# Side-chain substitutions in a minibinder against an Hpt domain-containing protein

The target, an Hpt domain-containing protein from Roseobacteraceae (possibly a single domain of it): MINWDRVTELREEIGPEDFAEVVEIFLEEVEQVTSRLETAPSMASLGADLHFLKGGALNLGFNAFSTLCQAGETSCAEGTPESVDIARILQAYAESKAEFQAQLNA

The starting design, an 89-residue minibinder: SDEEYKQMLKQAVKLMKKYKKLDREGARKKEVRAFAKEYHAVFDAMLRKLRKEKAEATDPKLIAKLQLRIDLLEVLERYLDRLAAKLLA

Structure prediction before any mutation:
């Protein structure tokens, strides 16, 4: 579910002293979008939202989440945004975040 | 290069810390607008360089690496955009 080699690479790129803060910013920005998708999704912006989530997911190594975001982005590009399983995408994010934080805190 | 990108990240982190200082100190809207002009110019320059490198790249692994870098900087700029909008509201 998590690409831990990518997480290590990101930590080296940012520097260990700033990594936790940058991760917190990342999760905060991702959650601005996931919260909106949960409560008031817009079909007009769904493709752009999923594109943004995919980029954030790949940076944090959330591979399962990013794959679902990509599939949803493709559906939007094909003109079928209503076919996107938003609930599954949100569940994958929640599972990825829980795994990520458990390993960082362990 | 990898070193140039690390310098971009350090600059981006410095901008985030500067914003937190402005927020903590109760910066006036004129100061927030000036800061927004500053970080937009910095992020625009960094993203233009990375996007040009990606457009010129042919190795799929290099393209993917450059895309991760572009995406990371875009998230950080979006954070600053959201916070600046909040202070200017």
């Amino acid at each position: 579910m998590i690409n831990w080699d990518r997480v290590t690479e990101l930590r080296e790129e940012i520097g260990p002293e700033d990594f936790a803060e940058v991760v917190e910013i990342f999760l905060e920005e991702v959650e601005q979008v996931t919260s909106r998708l949960e409560t008031a999704p817009s079909m007009a912006s769904l493709g752009a939202d999923l594109h943004f989530l995919k980029g954030g997911a790949l940076n944090l190594g959330f591979n399962a989440f990013s794959t679902l975001c990509q599939a949803g982005e493709t559906s939007c590009a094909e003109g079928t945004p209503e076919s996107v399983d938003i609930a599954r995408i949100l569940q994958a994010y929640a599972e990825s975040k829980a795994e990520f934080q458990a390993q960082l805190n362990a | 290069s990898d070193e140039e990108y690390k310098q971009m990240l350090k600059q981006a982190v410095k901008l985030m810390k500067k914003y937190k200082k402005l927020d903590r100190e109760g910066a006036r809207k004129k100061e927030v607008r000036a800061f927004a002009k500053e970080y937009h110019a910095v992020f625009d320059a960094m993203l233009r360089k990375l996007r040009k490198e990606k457009a010129e790249a042919t190795d799929p692994k290099l393209i993917a690496k450059l895309q991760l870098r572009i995406d990371l900087l875009e998230v950080l700029e979006r954070y600053l955009d959201r916070l600046a909008a909040k202070l200017l509201a």

The site lay on the target's helices and combined hydrophobic residues, including I25, F26 and F52, with the acidic D18, E21, E28 and E29. Binder helix 1 met the target between E13 and I25. Binder helix 3 covered the target from I25 to Q32 and also reached the stretch from F52 to N59.

All structures here were models, and all effects on binding were computed from them rather than measured. Each step altered the baseline, meaning the best design up to that point, and every substitution was in the binder.

## Step 1: K17→Y + R78→W

Binder K17 formed a salt bridge with target D18, while binder R78 rested against target F52, near the like charge of R36. Making both aromatic was predicted to impair binding. The tyrosine hydrogen-bonded to target D18, and the tryptophan touched target V33 and F52. The lost charge pair may have outweighed the added packing, though either substitution could have been responsible. The starting design remained the baseline.

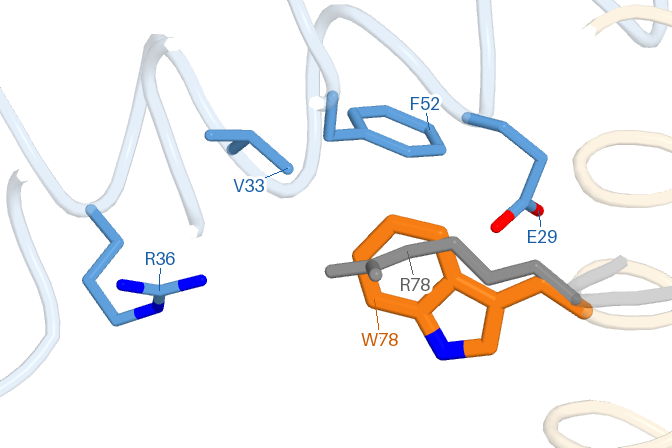
R78→W beside target E29, V33, R36 and F52, with the old side chain gray, the new one orange and target residues blue. These views use one predicted model apiece and draw its polar contacts as dashes; a bond that most other predictions lack is treated as absent in the text.

## Step 2: L72→P + Y79→L

On binder helix 3, L72 contacted target F26, and Y79 lay against target I25 and E29. The pair was predicted to impair binding and was dropped. The binder shifted, bringing the proline to target N59 and the new leucine to target F26 and E29. Binder L68 lost its contacts with target L58 and N59, including a backbone hydrogen bond. Proline lacks the amide hydrogen a helix relies on, so backbone distortion was a plausible cause.

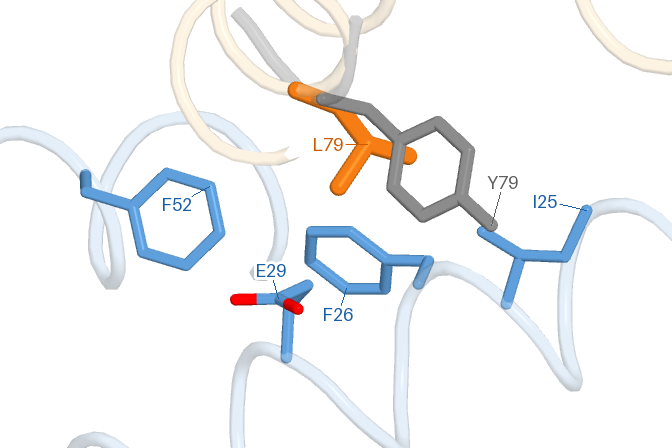
Y79→L near target I25, F26, E29 and F52, with the old binder laid onto the new pose.

## Step 3: L72→V + L76→Q

Binder L72 touched target F26, whereas binder L76 only grazed target V22 and I25. Together the substitutions were predicted to impair binding, and neither was kept. Valine still reached target F26, and glutamine brushed V22. Salt bridges appeared elsewhere, but binder D71 lost contact with target G55. A polar amide beside a hydrophobic patch may have given up water without finding a replacement partner.

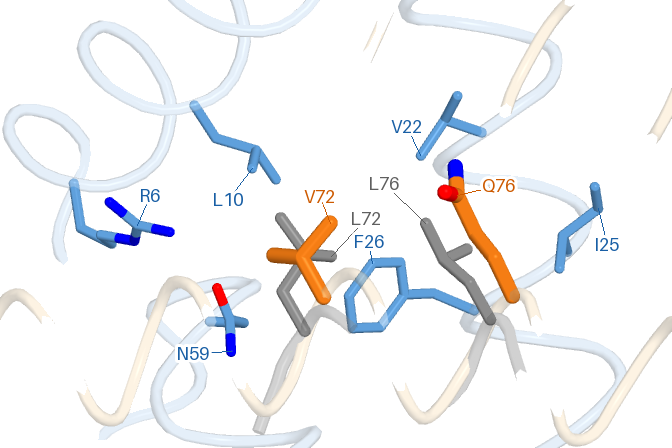
L72→V + L76→Q among target residues including V22, I25, F26 and N59.

## Step 4: M16→I + L83→K

Binder M16 leaned on target I25, and binder L83 had no consistent partner on the target. This combination was predicted to improve binding. Isoleucine preserved the contact with target I25, and lysine formed a salt bridge with target E28. Binder K17 also gained a bridge to target E21, and binder L72 reached target N59. Better charge complementarity probably helped, although the two contributions were not separated. Both substitutions entered the baseline.

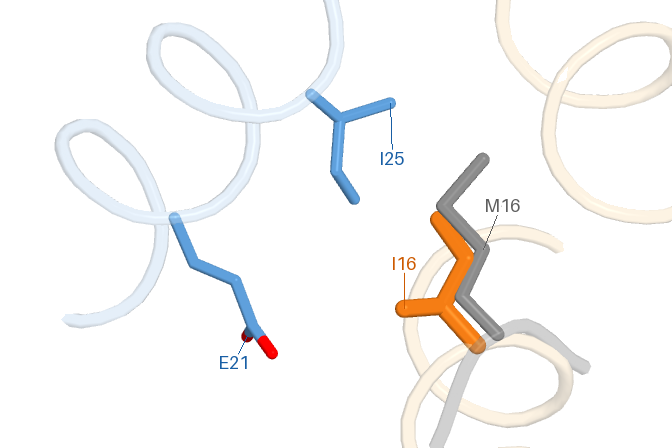
M16→I beside target E21 and I25.

## Step 5: L9→M + Y79→W

Binder L9 sat against target E13 and I14, and binder Y79 against target I25 and E29. Predicted binding was essentially unchanged, so the baseline stood. Methionine made only glancing contact, while tryptophan kept the tyrosine's partners and added a hydrogen bond to target E28. A gain may have offset a loss, or both may have mattered little.

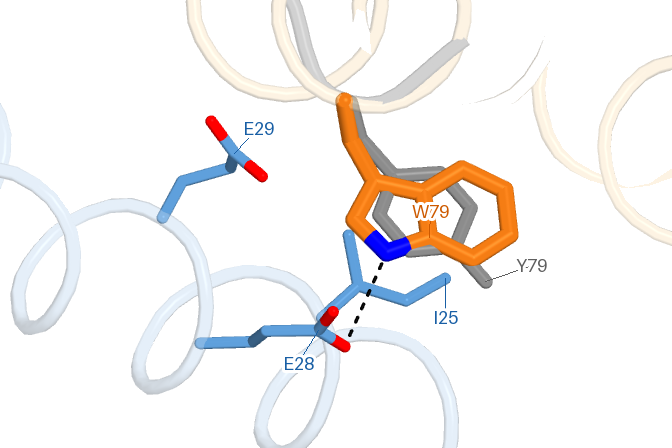
Y79→W with target I25, E28 and E29.

## Step 6: K20→R + Y79→F

Binder K20 paired with target E21, and binder Y79 covered target I25 and E29. These conservative substitutions left predicted binding about the same and were not adopted. Arginine maintained the salt bridge, and phenylalanine maintained the packing. The tyrosine hydroxyl therefore appeared dispensable.

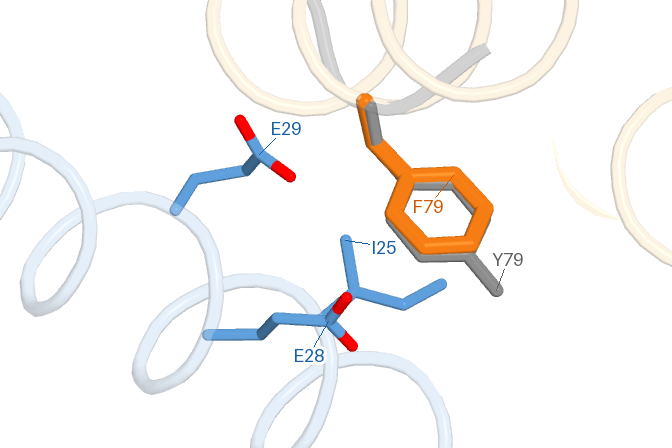
Y79→F next to target I25, E28 and E29.

## Step 7: D71→M + R82→Y

Binder D71 lay over target G55, while binder R82 formed salt bridges with target E28 and E29 and touched Q32. Replacing both was predicted to impair binding. Methionine added contact with target F52, but tyrosine merely skimmed target Q32. A neutral ring cannot reproduce arginine's pairing with neighbouring carboxylates, which offered the likeliest explanation. The baseline was retained.

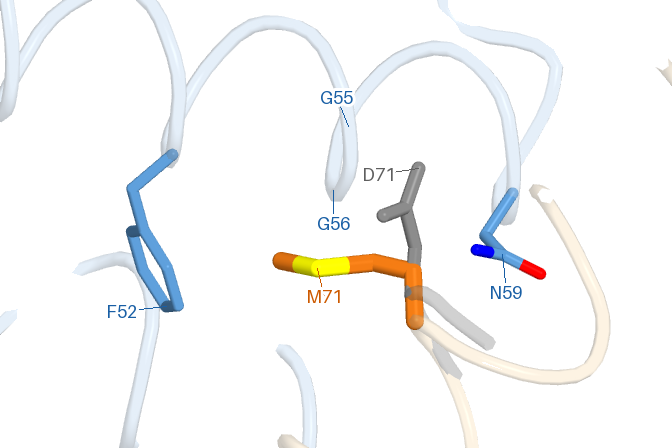
D71→M near target F52, G55, G56 and N59.

## Step 8: R78→Y + Y79→V

In this baseline, binder R78 bridged to target E29 as well as touching F52, and binder Y79 met target I25 and E29. The variant was set aside because the substitutions were predicted to impair binding. The new tyrosine touched target F52 without the bridge, and valine contacted target I25, E29 and F52. Binder D71 and L72 lost target G55 and F26, respectively, suggesting that the altered side-chain sizes had seated helix 3 less well.

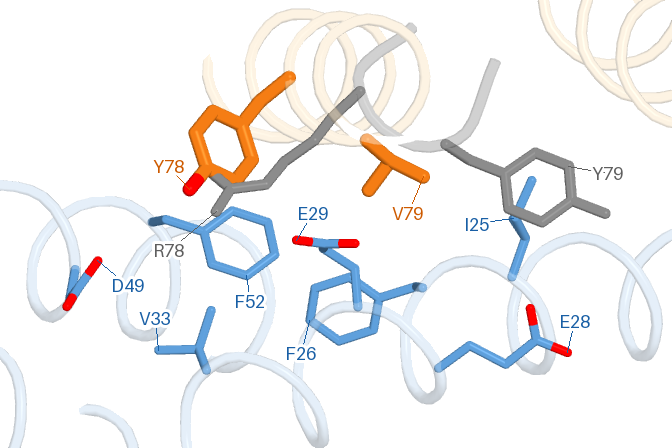
R78→Y + Y79→V among target residues including I25, F26, E29 and F52.

## Step 9: I16→V + R78→I

Binder I16 contacted target I25, and binder R78 engaged target E29 and F52. Shortening both made little difference to predicted binding, and the baseline stayed. Valine still touched target I25, which binder L76 now reached too. Isoleucine kept target F52 but gave up the salt bridge. A positive charge at binder position 78 thus seemed optional, perhaps because repulsion from target R36 offset its attraction to E29.

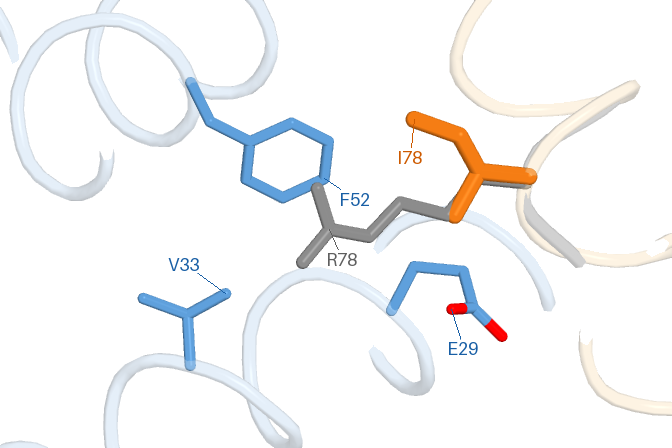
R78→I beside target E29, V33 and F52.

## Step 10: L9→H + R82→M

Binder L9 touched target E13 and I14, and binder R82 spanned target E28, E29 and Q32. This pair was predicted to impair binding severely and was discarded. Histidine retained only target I14, while methionine made faint contact with target E29 and Q32. Losing salt bridges on helix 3 along with packing on helix 1 could explain the size of the effect.

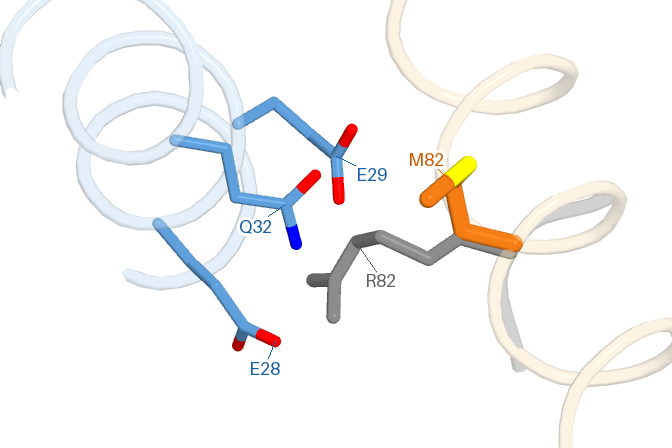
R82→M with target E28, E29 and Q32.

## Step 11: R78→K + Y79→F

Binder R78 and Y79 shared target E29 and also touched target F52 and I25, respectively. No appreciable change in binding was predicted, leaving the baseline in place. Lysine lay against target F52 without bridging to E29, and phenylalanine kept the tyrosine's contacts. This supported the inference that neither that bridge nor the hydroxyl contributed much.

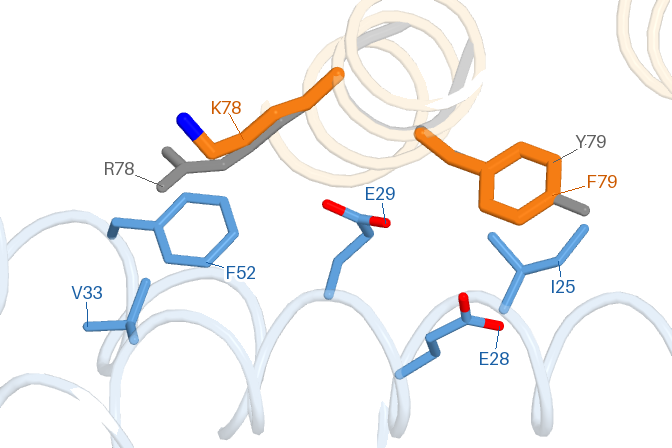
R78→K + Y79→F near target I25, E28, E29, V33 and F52.

## Step 12: K17→E + R82→Y

Binder K17 formed salt bridges with target D18 and E21, as binder R82 did with target E28 and E29. Changing both was predicted to impair binding, so the baseline was kept. Glutamate placed a negative charge near target E21, and tyrosine touched only target Q32. The acidic surface probably penalized the loss of cationic partners, with repulsion possibly adding to the cost.

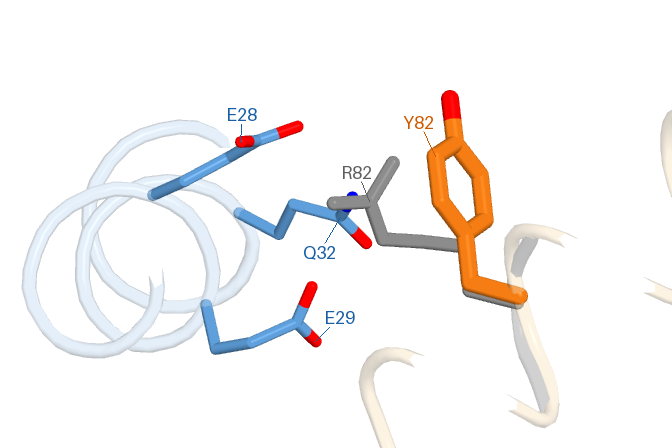
R82→Y beside target E28, E29 and Q32.

## Step 13: R78→K + Y79→H

Binder R78 met target E29 and F52, and binder Y79 met target I25 and E29. Predicted binding stayed roughly level, and neither substitution was carried forward. Lysine again touched target F52, while histidine preserved the ring's contacts and hydrogen-bonded to target E29. Binder position 79 apparently accepted rings of quite different size and polarity.

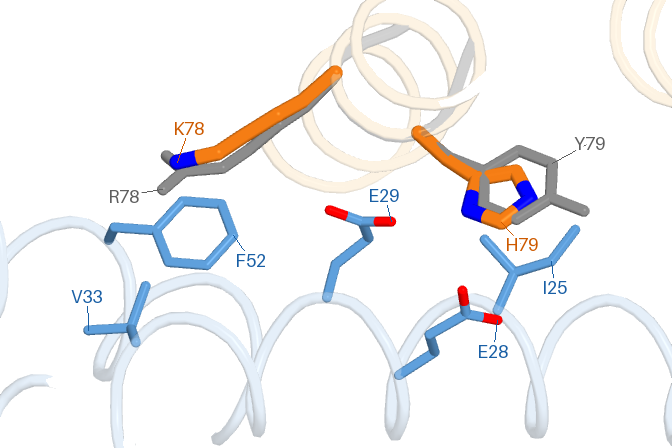
R78→K + Y79→H with target I25, E28, E29, V33 and F52.

## Step 14: V13→I + L72→G

Binder V13 touched target D18, and binder L72 contacted target F26 and N59. The substitutions were predicted to improve binding, and both joined the baseline. Isoleucine kept target D18 and extended to V22. Glycine scarcely reached the leucine's former partners, but binder L76 now settled against target F26. The longer side chain may have filled a gap, or removing bulk may have let helix 3 fit better despite glycine's low helix propensity. Neither effect was isolated.

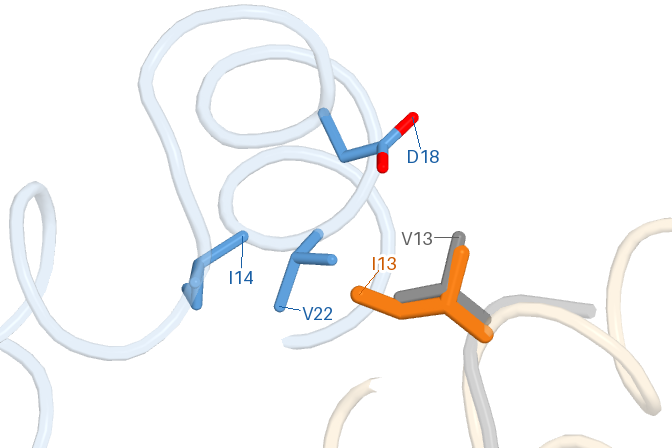
V13→I near target I14, D18 and V22.

## Step 15: Y5→F + Y79→F

Binder Y5 rested on target E13, and binder Y79 on target I25 and E29. Removing both hydroxyls was predicted to leave binding much as it was. Each phenylalanine retained the original contacts, suggesting that the rings supplied the useful interactions. Binder R69 gained a salt bridge to target E13 without evident benefit, and the baseline did not change.

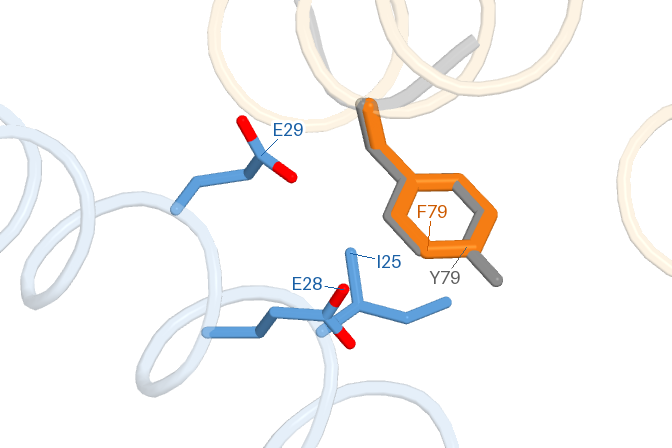
Y79→F beside target I25, E28 and E29.

## Step 16: K17→A + R82→F

Binder K17 was paired with target D18 and E21, and binder R82 with target E28 and E29. Nonpolar replacements were predicted to impair binding and were not kept. Alanine made no lasting contact, and phenylalanine only brushed target Q32. Unlike step 12, this introduced no negative charge, so losing the salt bridges appeared sufficient to do harm.

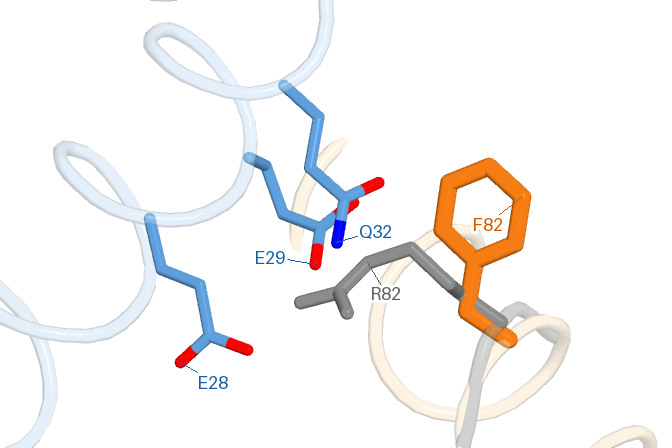
R82→F near target E28, E29 and Q32.

## Step 17: K20→M + R78→H

Binder K20 bridged to target E21, while binder R78 touched target F52 close to R36. The prediction for binding hardly moved, and the baseline held. Methionine lay against target E21, and histidine kept target F52 while hydrogen-bonding to E29. Binder K17 also lost its bridge to target E21, so charge pairing there seemed either minor or compensated by the new contacts.

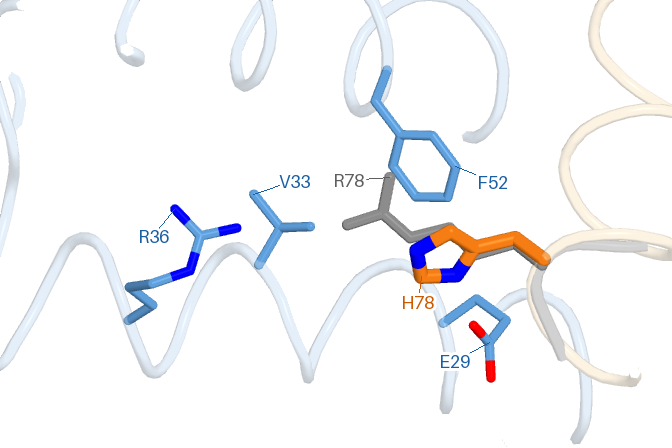
R78→H with target E29, V33, R36 and F52.

## The best design and what the target favors

The best design overall: SDEEYKQMLKQAIKLIKKYKKLDREGARKKEVRAFAKEYHAVFDAMLRKLRKEKAEATDPKLIAKLQLRIDGLEVLERYLDRKAAKLLA

It carried V13→I + M16→I + L72→G + L83→K, which together were predicted to improve binding greatly over the start. Its interface was modelled with confidence.

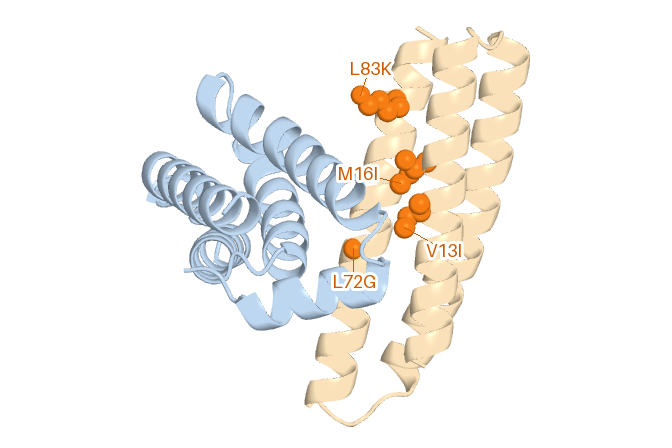
The final complex, with the target pale blue, the binder pale orange and side chains that differ from the start as orange spheres.

The predictions favored positive side chains opposite the target's acidic residues: binder R82 at target E28 and E29, binder K83 at target E28, and binder K17 at target D18 and E21. Every variant that replaced binder K17 or R82 fared worse, although each carried a second substitution.

The favored packing came from aliphatic side chains. Binder L9, I13 and I16 met target I14, V22 and I25, respectively. Binder V75 and L76 covered target F26, and binder L68 held target R6, L58 and N59. Glycine at binder position 72 was favored in combination with isoleucine at 13. Binder position 79 accepted any aromatic ring tried, position 78 tolerated lysine, isoleucine or histidine against target F52, and position 20 tolerated arginine or methionine.

With the same caution about paired substitutions, the predictions favored avoiding neutral or acidic residues at binder position 17, uncharged ones at 82, proline within helix 3, a polar residue at 76, bulky aromatics at 78 and loss of the ring at 79.